Residue replacements in a nanobody designed against SdaR

A leucine near the end of a helix marks the site on the target, the sugar diacid utilization regulator SdaR from Enterobacterales, offering both its side chain and its backbone to a 123-residue nanobody. Nothing here is measured in a laboratory: structures and outcomes alike are computed.

Target sequence: MIEVGSKVQPQRQIYYFREMAMLCLFRVLEDSYMVNFFINNVRQLLEHDSGEVLLDTLSSFIANNAEPGKTSLLLGIHRNTLTYRLQQIKKHIQLDPMVFTDLTQLAVSVHCYRRLNPRQSEWIDSLS

Starting nanobody: EVQLVESGGGVVQPGGSLRLSCAASGFVDRRAILYWYRQAAGIERELIAAINGGDTTNYVDSVKGRFTISRDNSENTMYLQMNSLRAEDTGLYYCARRLPYFWTLDFRPVLIWGQGTLVTVSS

Computed backbone of the complex, before any changes:
């Protein structure tokens, strides 16, 4: 059952509803053999010598709505370094973060991977 | 266990300067990425400046050339030098530390926050 957070601020209410929709999608994917397709994108990326850095870069790019200025700011790097890393992601896993449909697949891949490796969710509970 | 404490806020006239400090209690990895955020009334916190472990700095366009982020690892302290202050710079300023490579399940960075220091720019 999808819960709509009507007891929160209007903008937070919309954000809460969107979170529940994506959780439903991921649950369907997790019950499907196809989840392995998405997880393997991240596993392939992590095989790169700089895989952890590239995954962090990809995650930041997704979190910042694919805006290079905000992404490089969050990562504390120059725009040129961000461009180089996005190119390395594309080269290594053959999905271009600068192409919307590829980035959509990458976002699903990162979400699926992190849901099956949940150590970071425990950290957030301790901080909230 | 790391706690961050901001100081140096105050009231200043337009065109004036302030220097904010962020002291960390406990160990902070020299490679940690450190941030300044600001929050005007009724608006979400905005990331305005970052400094990484190699001392590379980055700024949002609205503060470039006016603000300078720096840090002193021997004192576990980060600074924000704010020059040419404007009324729109008024707000609560927070320092934050990012745990690199850790992300929430909904794609947010994991941050440790200070409590904030108030900057008021008024004529």
């Amino acid at each position: 059952m999808i819960e709509v957070g009507s007891k929160v601020q209007p903008q937070r209410q919309i954000y809460y509803f969107r979170e529940m929709a994506m959780l439903c999608l991921f649950r369907v994917l997790e019950d499907s053999y196809m989840v392995n397709f998405f997880i393997n994108n991240v596993r392939q990326l992590l095989e790169h010598d700089s895989g952890e850095v590239l995954l962090d870069t990809l995650s930041s790019f997704i979190a910042n709505n694919a805006e290079p200025g905000k992404t490089s700011l969050l990562l504390g790097i120059h725009r040129n370094t961000l461009t180089y890393r996005l190119q390395q992601i594309k080269k290594h896993i053959q999905l271009d973060p600068m192409v919307f449909t590829d980035l959509t697949q990458l976002a699903v891949s990162v979400h699926c991977y992190r849901r099956l490796n949940p150590r970071q969710s425990e950290w957030i509970d301790s901080l909230s | 266990e790391v706690q961050l404490v901001e100081s140096g806020g105050g009231v200043v006239q337009p065109g004036g300067s302030l220097r904010l400090s962020c002291a960390a209690s406990g160990f902070v990895d020299r490679r940690a990425i450190l941030y300044w955020y600001r929050q005007a009334a009724g608006i979400e916190r905005e990331l305005i400046a970052a400094i990484n472990g190699g001392d590379t700095t980055n700024y949002v366009d609205s503060v470039k050339g006016r603000f300078t982020i720096s840090r002193d690892n021997s004192e576990n302290t980060m600074y924000l030098q704010m020059n040419s202050l404007r009324a729109e710079d008024t707000g609560l300023y927070y320092c934050a530390r990012r745990l690199p490579y850790f992300w929430t399940l909904d794609f947010r960075p994991v941050l440790i926050w200070g409590q904030g220091t108030l900057v008021t720019v008024s004529s």

Numbering runs sequentially along each chain, following no antibody scheme, and residues belong to the nanobody unless assigned to the target. The leucine, target L74, lies against Y35, L47 and P109. CDR2 follows the adjoining target loop, G76 to H78, while CDR3 reaches the target helices bearing D56, A63, H111 and R114. Each variant is made from and compared with the current lead, initially the starting nanobody.

(1) Y35A+N58S replaces a CDR1 tyrosine that rests on target L74 and hydrogen-bonds to its backbone, and a CDR2 asparagine that contacts target L73 and bonds to the backbone of target I77. It would seem that the pair leaves predicted affinity lower, and it is not kept. The variant cannot be placed reliably on the target. The shorter side chains probably fail to reach their partners, although the two effects cannot be separated.

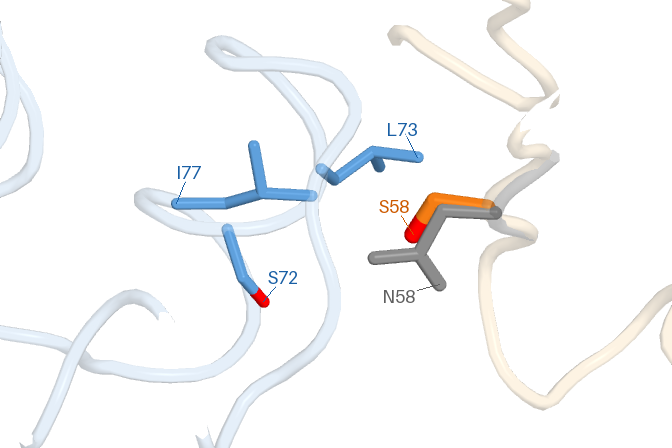
N58S near target S72, L73 and I77, with the variant laid onto the earlier pose (old side chain gray, new one orange, target residues blue). Only one of the repeated predictions is pictured each time, with dashes for its possible hydrogen bonds; a bond that most other predictions lack is treated as absent in the text.

(2) P100R+F102Y+W103Q+R108M alters CDR3. P100 and R108 have no lasting contacts, and F102 touches target Q120. W103 lies against target S59, S60, A63 and R114 and hydrogen-bonds to target D56 and, through its backbone, target Q120. As a variant of the current lead, this is a stronger predicted binder, and it becomes the lead. The nanobody shifts: Q103 retains only target R114, Y102 has no stable partner, and R100 and M108 graze target E122 and A63, respectively. N58 gains target G76 and F107 gains target A63, while L99 leaves target W123. The loop may sit better overall, but no single replacement can be credited.

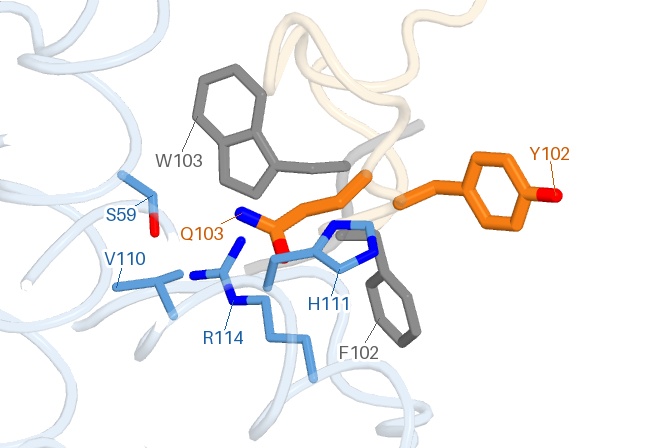
W103Q and F102Y near target S59, V110, H111 and R114, with the old binder laid onto the new pose.

(3) A32L+R98I+L99Y+R100K replaces the arginine that forms a salt bridge with target D56, along with L99, which contacts target E122, R100, which grazes it, and the unengaged A32. Given these replacements, predicted binding drops sharply, and the lead stands. No dependable binding geometry emerges. Isoleucine cannot pair with an aspartate's charge, a plausible cause, though the other changes may contribute.

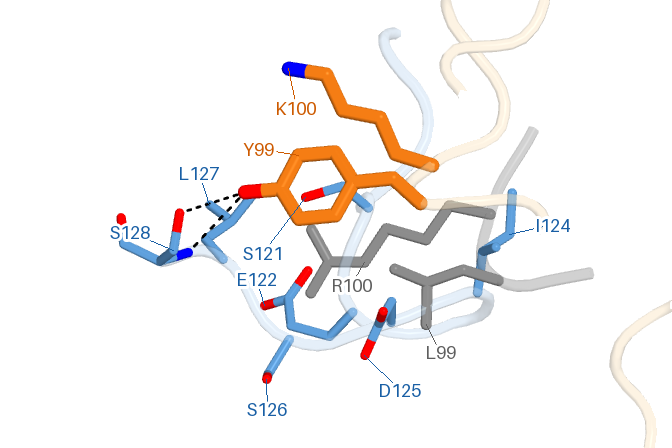
R100K and L99Y near target S121, E122 and I124.

(4) D106G removes a CDR3 side chain that only brushes target A63. The variant behaves in the model as a compromised binder and is set aside. The nanobody moves, leaving G106 without a regular partner and bringing Y102 against target R114. These contacts do not explain the decline.

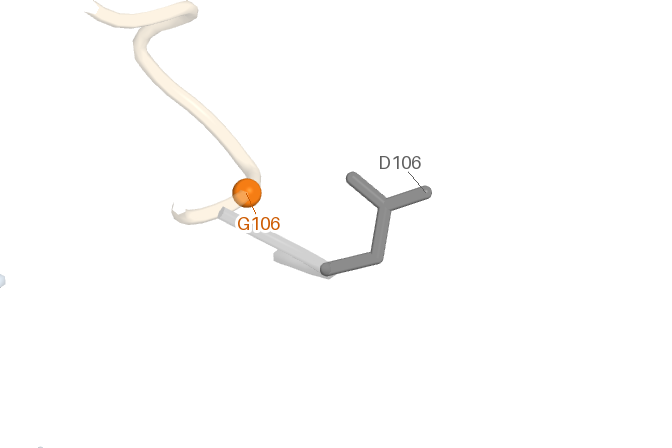
D106G, with no target residue near enough to draw.

(5) R30D+Y101G replaces a CDR1 arginine with no persistent contact and a CDR3 tyrosine that lightly touches target S121 and I124. Our model suggests that the pair hinders recognition of the target, so the lead is unchanged. The variant's placement is uncertain, and such marginal original contacts offer no clear reason.

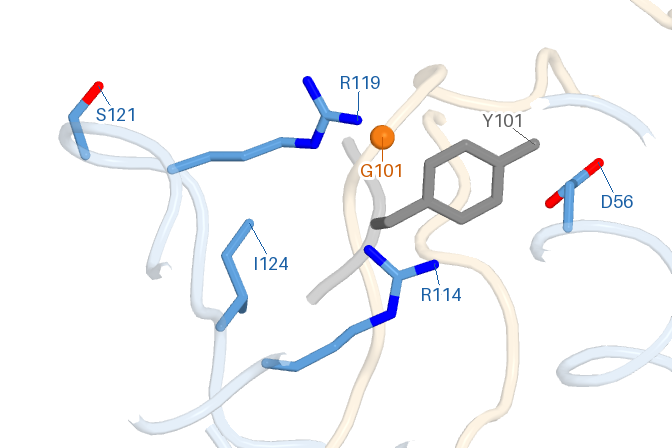
Y101G near target D56, R114, S121 and I124.

(6) N58G removes a side chain that now hydrogen-bonds to the target backbone at S72 and I77 and rests against target L73 and G76. It would seem that this leaves predicted affinity far lower, and it is not kept. The model finds no settled arrangement. The asparagine amide probably fastens CDR2 where the target helix gives way to a loop, a task glycine has no side chain to perform.

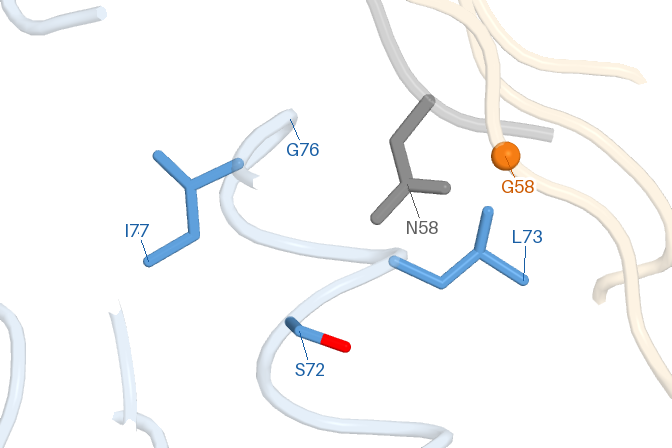
N58G near target S72, L73, G76 and I77.

(7) D106L puts leucine in place of the aspartate that brushes target A63. As a variant of the current lead, it is a much weaker predicted binder and is discarded. No reliable complex results. The original contact seems too slight to account for this; a bulky nonpolar group may instead suit this part of CDR3 poorly.

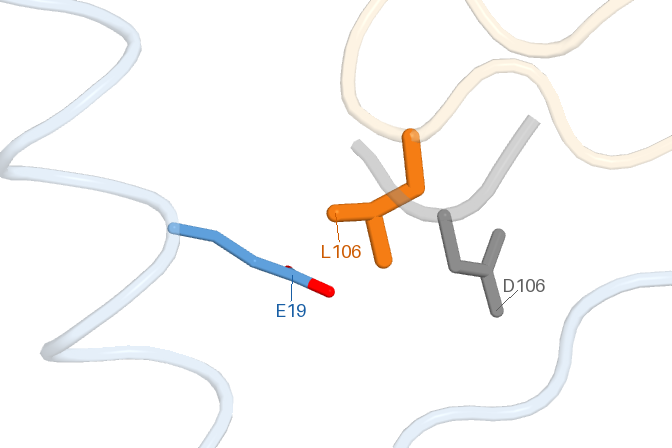
D106L near target E19.

(8) D29V replaces a CDR1 aspartate that has no lasting contact with the target. Given this replacement, predicted binding drops, and the lead stands. V29 is also unengaged, but the nanobody shifts, so that I33 leaves target L75 while Y102 bonds to target D56 and meets target S59 and R114. The effect is probably indirect, perhaps through the shape of CDR1.

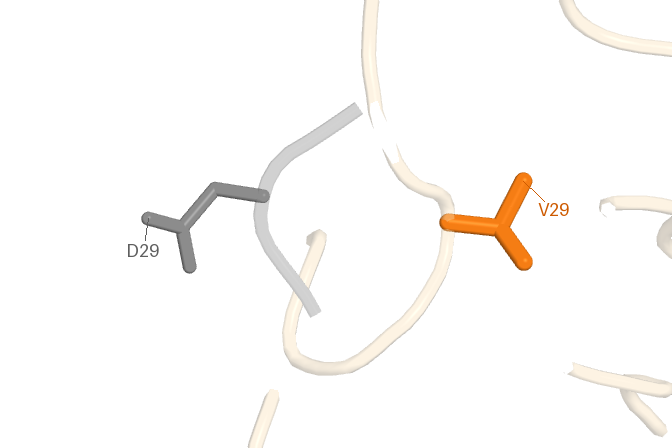
D29V, with the old binder laid onto the new pose and no target residue near enough to draw.

(9) Q103D+D106G replaces the glutamine resting on target R114 and the aspartate brushing target A63. The variant behaves in the model as an improved binder and becomes the lead. In a shifted pose, D103 has no stable partner, the G106 backbone hydrogen-bonds to target R114, Y102 bonds to target D56 and R114, and N52 settles against target G76. Because D106G alone is unfavorable, the gain depends on Q103D, by itself or together with the glycine. Withdrawing the glutamine may free target R114 for new partners.

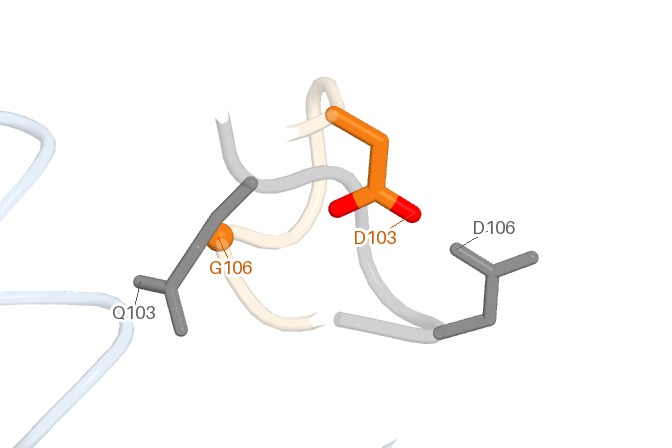
Q103D and D106G, with the old binder laid onto the new pose and no target residue near enough to draw.

(10) R30D reverses the charge at a CDR1 position that still lacks a regular partner. Our model suggests that it does not appreciably affect recognition of the target, and it is not carried forward. D30 is likewise unengaged, and N52 loses its packing against target G76. Charge here appears to matter little in this lead.

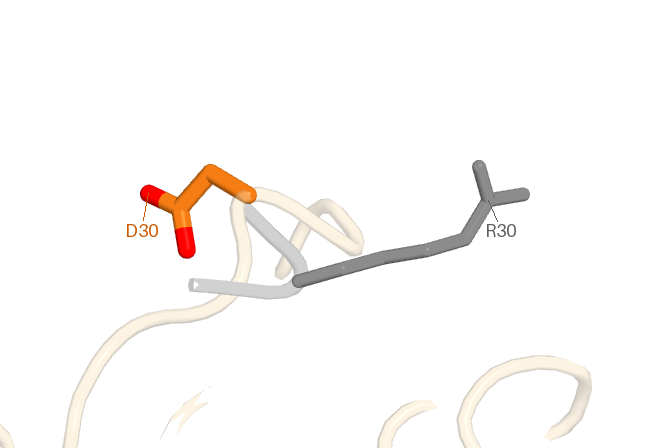
R30D, with no target residue near enough to draw.

(11) L99I+Y102N replaces a leucine now without lasting contacts and the tyrosine that hydrogen-bonds to target D56 and R114 while lying against the latter. It would seem that the pair leaves predicted affinity far lower, and the lead stands. The binding geometry is unresolved. Asparagine is probably too short to span the two target residues, although L99I may share responsibility.

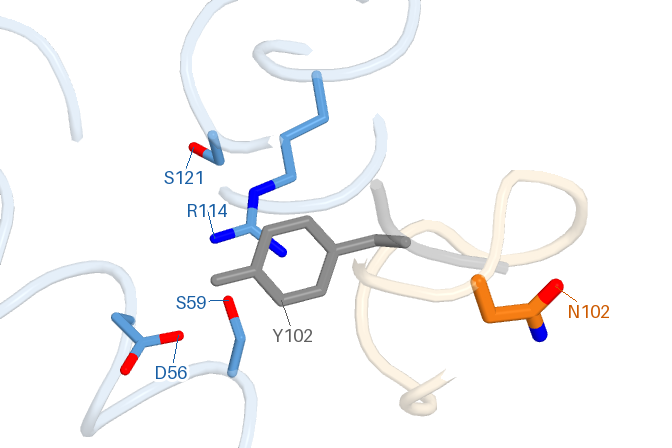
Y102N near target D56, S59, R114 and S121.

(12) Y102R changes only that tyrosine between target D56 and R114. As a variant of the current lead, it is a much weaker predicted binder and is not kept. R102 holds no consistent contact. Although arginine could in principle pair with target D56, it may be repelled by target R114, whereas a neutral phenol can hydrogen-bond to either charge.

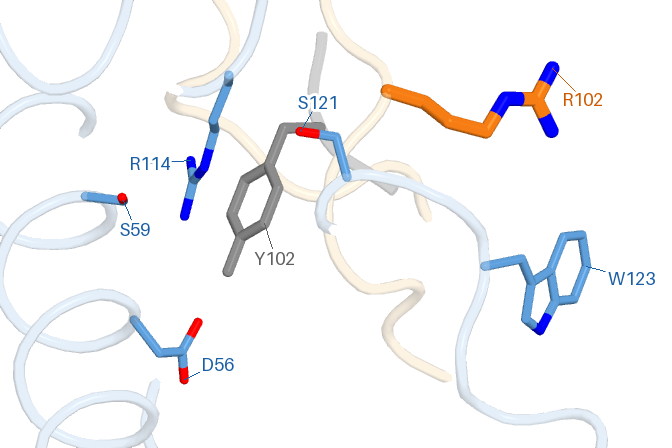
Y102R near target D56, S59, R114 and W123.

(13) Y35V replaces the tyrosine that lies on target L74 and bonds to its backbone. Given this replacement, predicted binding drops steeply, and the lead is unchanged. The variant has no well-defined position on the target. Valine is nonpolar but, like the alanine of variant 1, lacks the reach and hydroxyl that this contact appears to need.

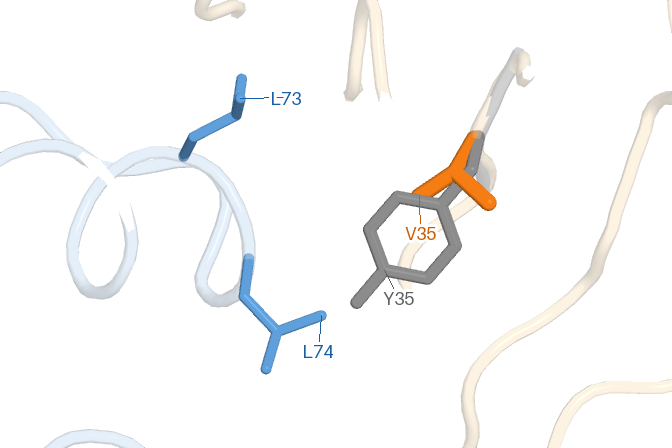
Y35V near target L73 and L74, with the variant laid onto the earlier pose.

(14) N52T+T56S+G106D+M108L spans two loops. In CDR2, N52 touches target G76 and bonds to its backbone, and T56 skims target G76 to H78. In CDR3, the G106 backbone bonds to target R114, and M108 rests on target A63. The variant behaves in the model as a severely compromised binder and is discarded. T52 and L108 preserve the packing and S56 takes over the bond to target G76, but D106 merely grazes target A63. As the nanobody shifts, Y102 meets target S59 and the T104 backbone bonds to target H111, while T104 and L105 leave target L23 and F26, respectively. Neither Y102 nor residue 106 now bonds to target R114, a likely cost that cannot be assigned to one replacement.

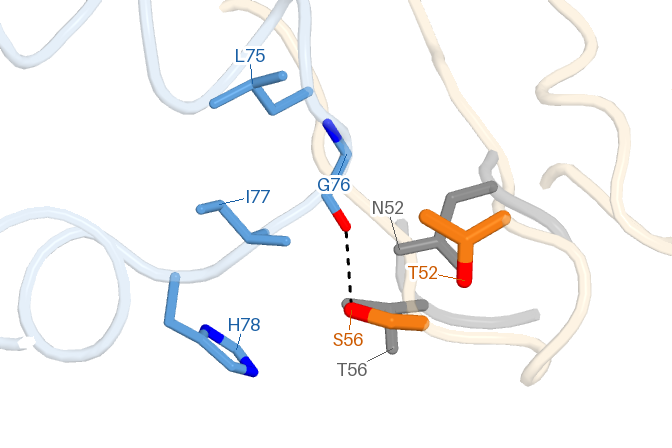
N52T and T56S near target L75, G76, I77 and H78.

(15) Y101G removes a CDR3 ring that has no persistent contact in the current lead. Our model suggests that it enhances recognition of the target, and it becomes the lead. G101 is also unengaged, so contacts do not explain the gain. Glycine may ease the present loop conformation, a benefit that would depend on context, since it fares worse alongside R30D in the earlier background of variant 5.

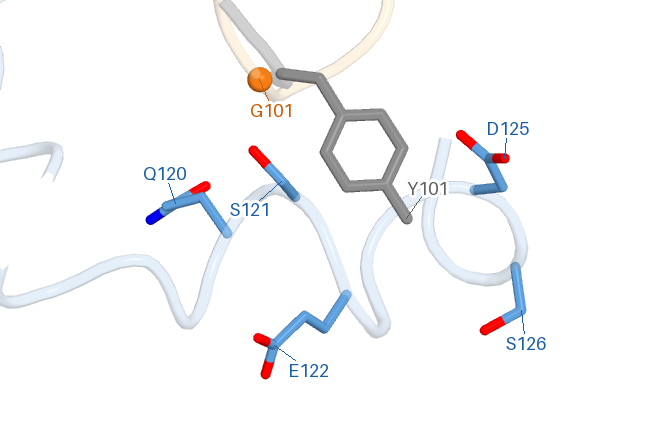
Y101G near target Q120, S121 and E122.

(16) R100K+G101Y+G106D+M108G replaces R100, now against target I124, the unengaged G101, G106, whose backbone bonds to target R114, and M108, on target A63. It would seem that the set leaves predicted affinity far lower, and it is not kept. K100 meets target W123, Y101 meets target D56 and I124, D106 grazes target A63, and G108 has no stable partner. The accompanying shift breaks the bonds from Y102 to target D56 and from L105 to target H111, and parts F107 from target I62. These losses probably outweigh the new packing.

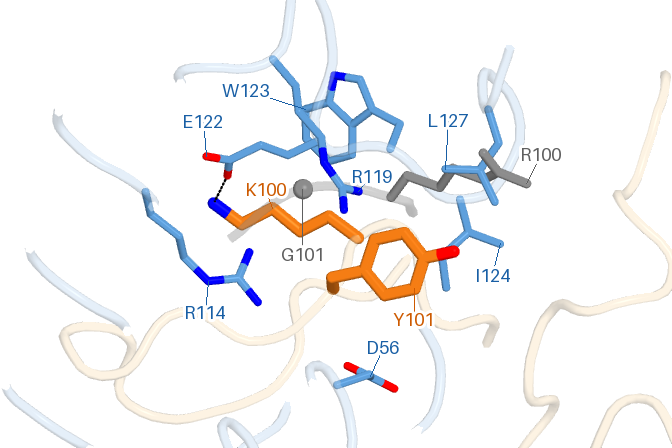
R100K and G101Y near target D56, R114, W123 and I124.

(17) D55G removes a CDR2 carboxylate with no regular partner. As a variant of the current lead, it is predicted to bind about equally well, and the lead stands. G55 makes no lasting contact either, suggesting a position outside the working interface.

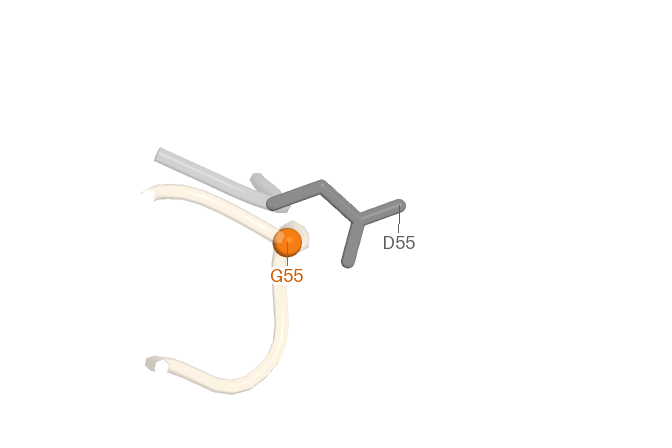
D55G, with no target residue near enough to draw.

(18) G101Y+L105S replaces the unengaged glycine and a leucine that lies against target L23 and F26 while its backbone bonds to target H111. Given this pair, predicted binding drops, and it is set aside. Y101 skims target R119 and S121, S105 keeps the backbone bond but loses the packing, and A50 leaves target L73. Serine probably covers the nonpolar patch poorly, but G101Y undoes the gain of variant 15 and could itself explain the decline.

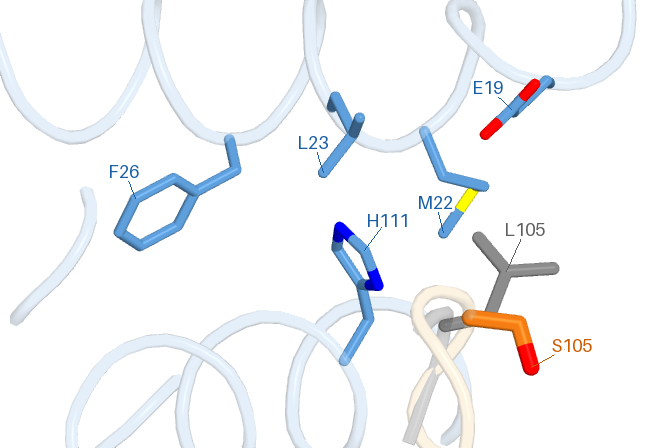
L105S near target M22, L23, F26 and H111.

The best design overall is variant 15, which differs from the start by P100R+Y101G+F102Y+W103D+D106G+R108M, all in CDR3. It is predicted to bind far better than the starting nanobody, and its interface is modelled with confidence.

Final nanobody: EVQLVESGGGVVQPGGSLRLSCAASGFVDRRAILYWYRQAAGIERELIAAINGGDTTNYVDSVKGRFTISRDNSENTMYLQMNSLRAEDTGLYYCARRLRGYDTLGFMPVLIWGQGTLVTVSS

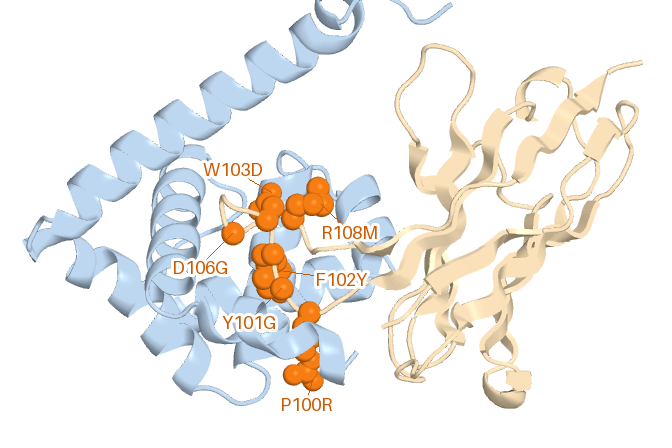
The whole final complex, with the target pale blue, the nanobody pale orange and side chains that differ from the start as orange spheres.

Along target L73 to H78, the predictions favor side chains that both pack and hydrogen-bond to exposed backbone, above all tyrosine at nanobody position 35 and asparagine at 58. At target D56 and R114, they favor a bridging tyrosine at nanobody position 102. The R98 salt bridge, the N52 bond to target G76, and nonpolar packing by L105 on target L23 and F26 and by M108 on target A63 also appear useful, though these positions are varied only in combinations. F107, lying among target I62, A63, A107, V110 and H111, is never varied.

Within CDR3, the predictions favor glycine at 106 when aspartate occupies 103, and glycine at 101 once that pair is present. They argue against shortening Y35 or N58, and against arginine at 102, leucine at 106 or valine at 29, even though the aspartates replaced in the last two cases have little or no contact with the target.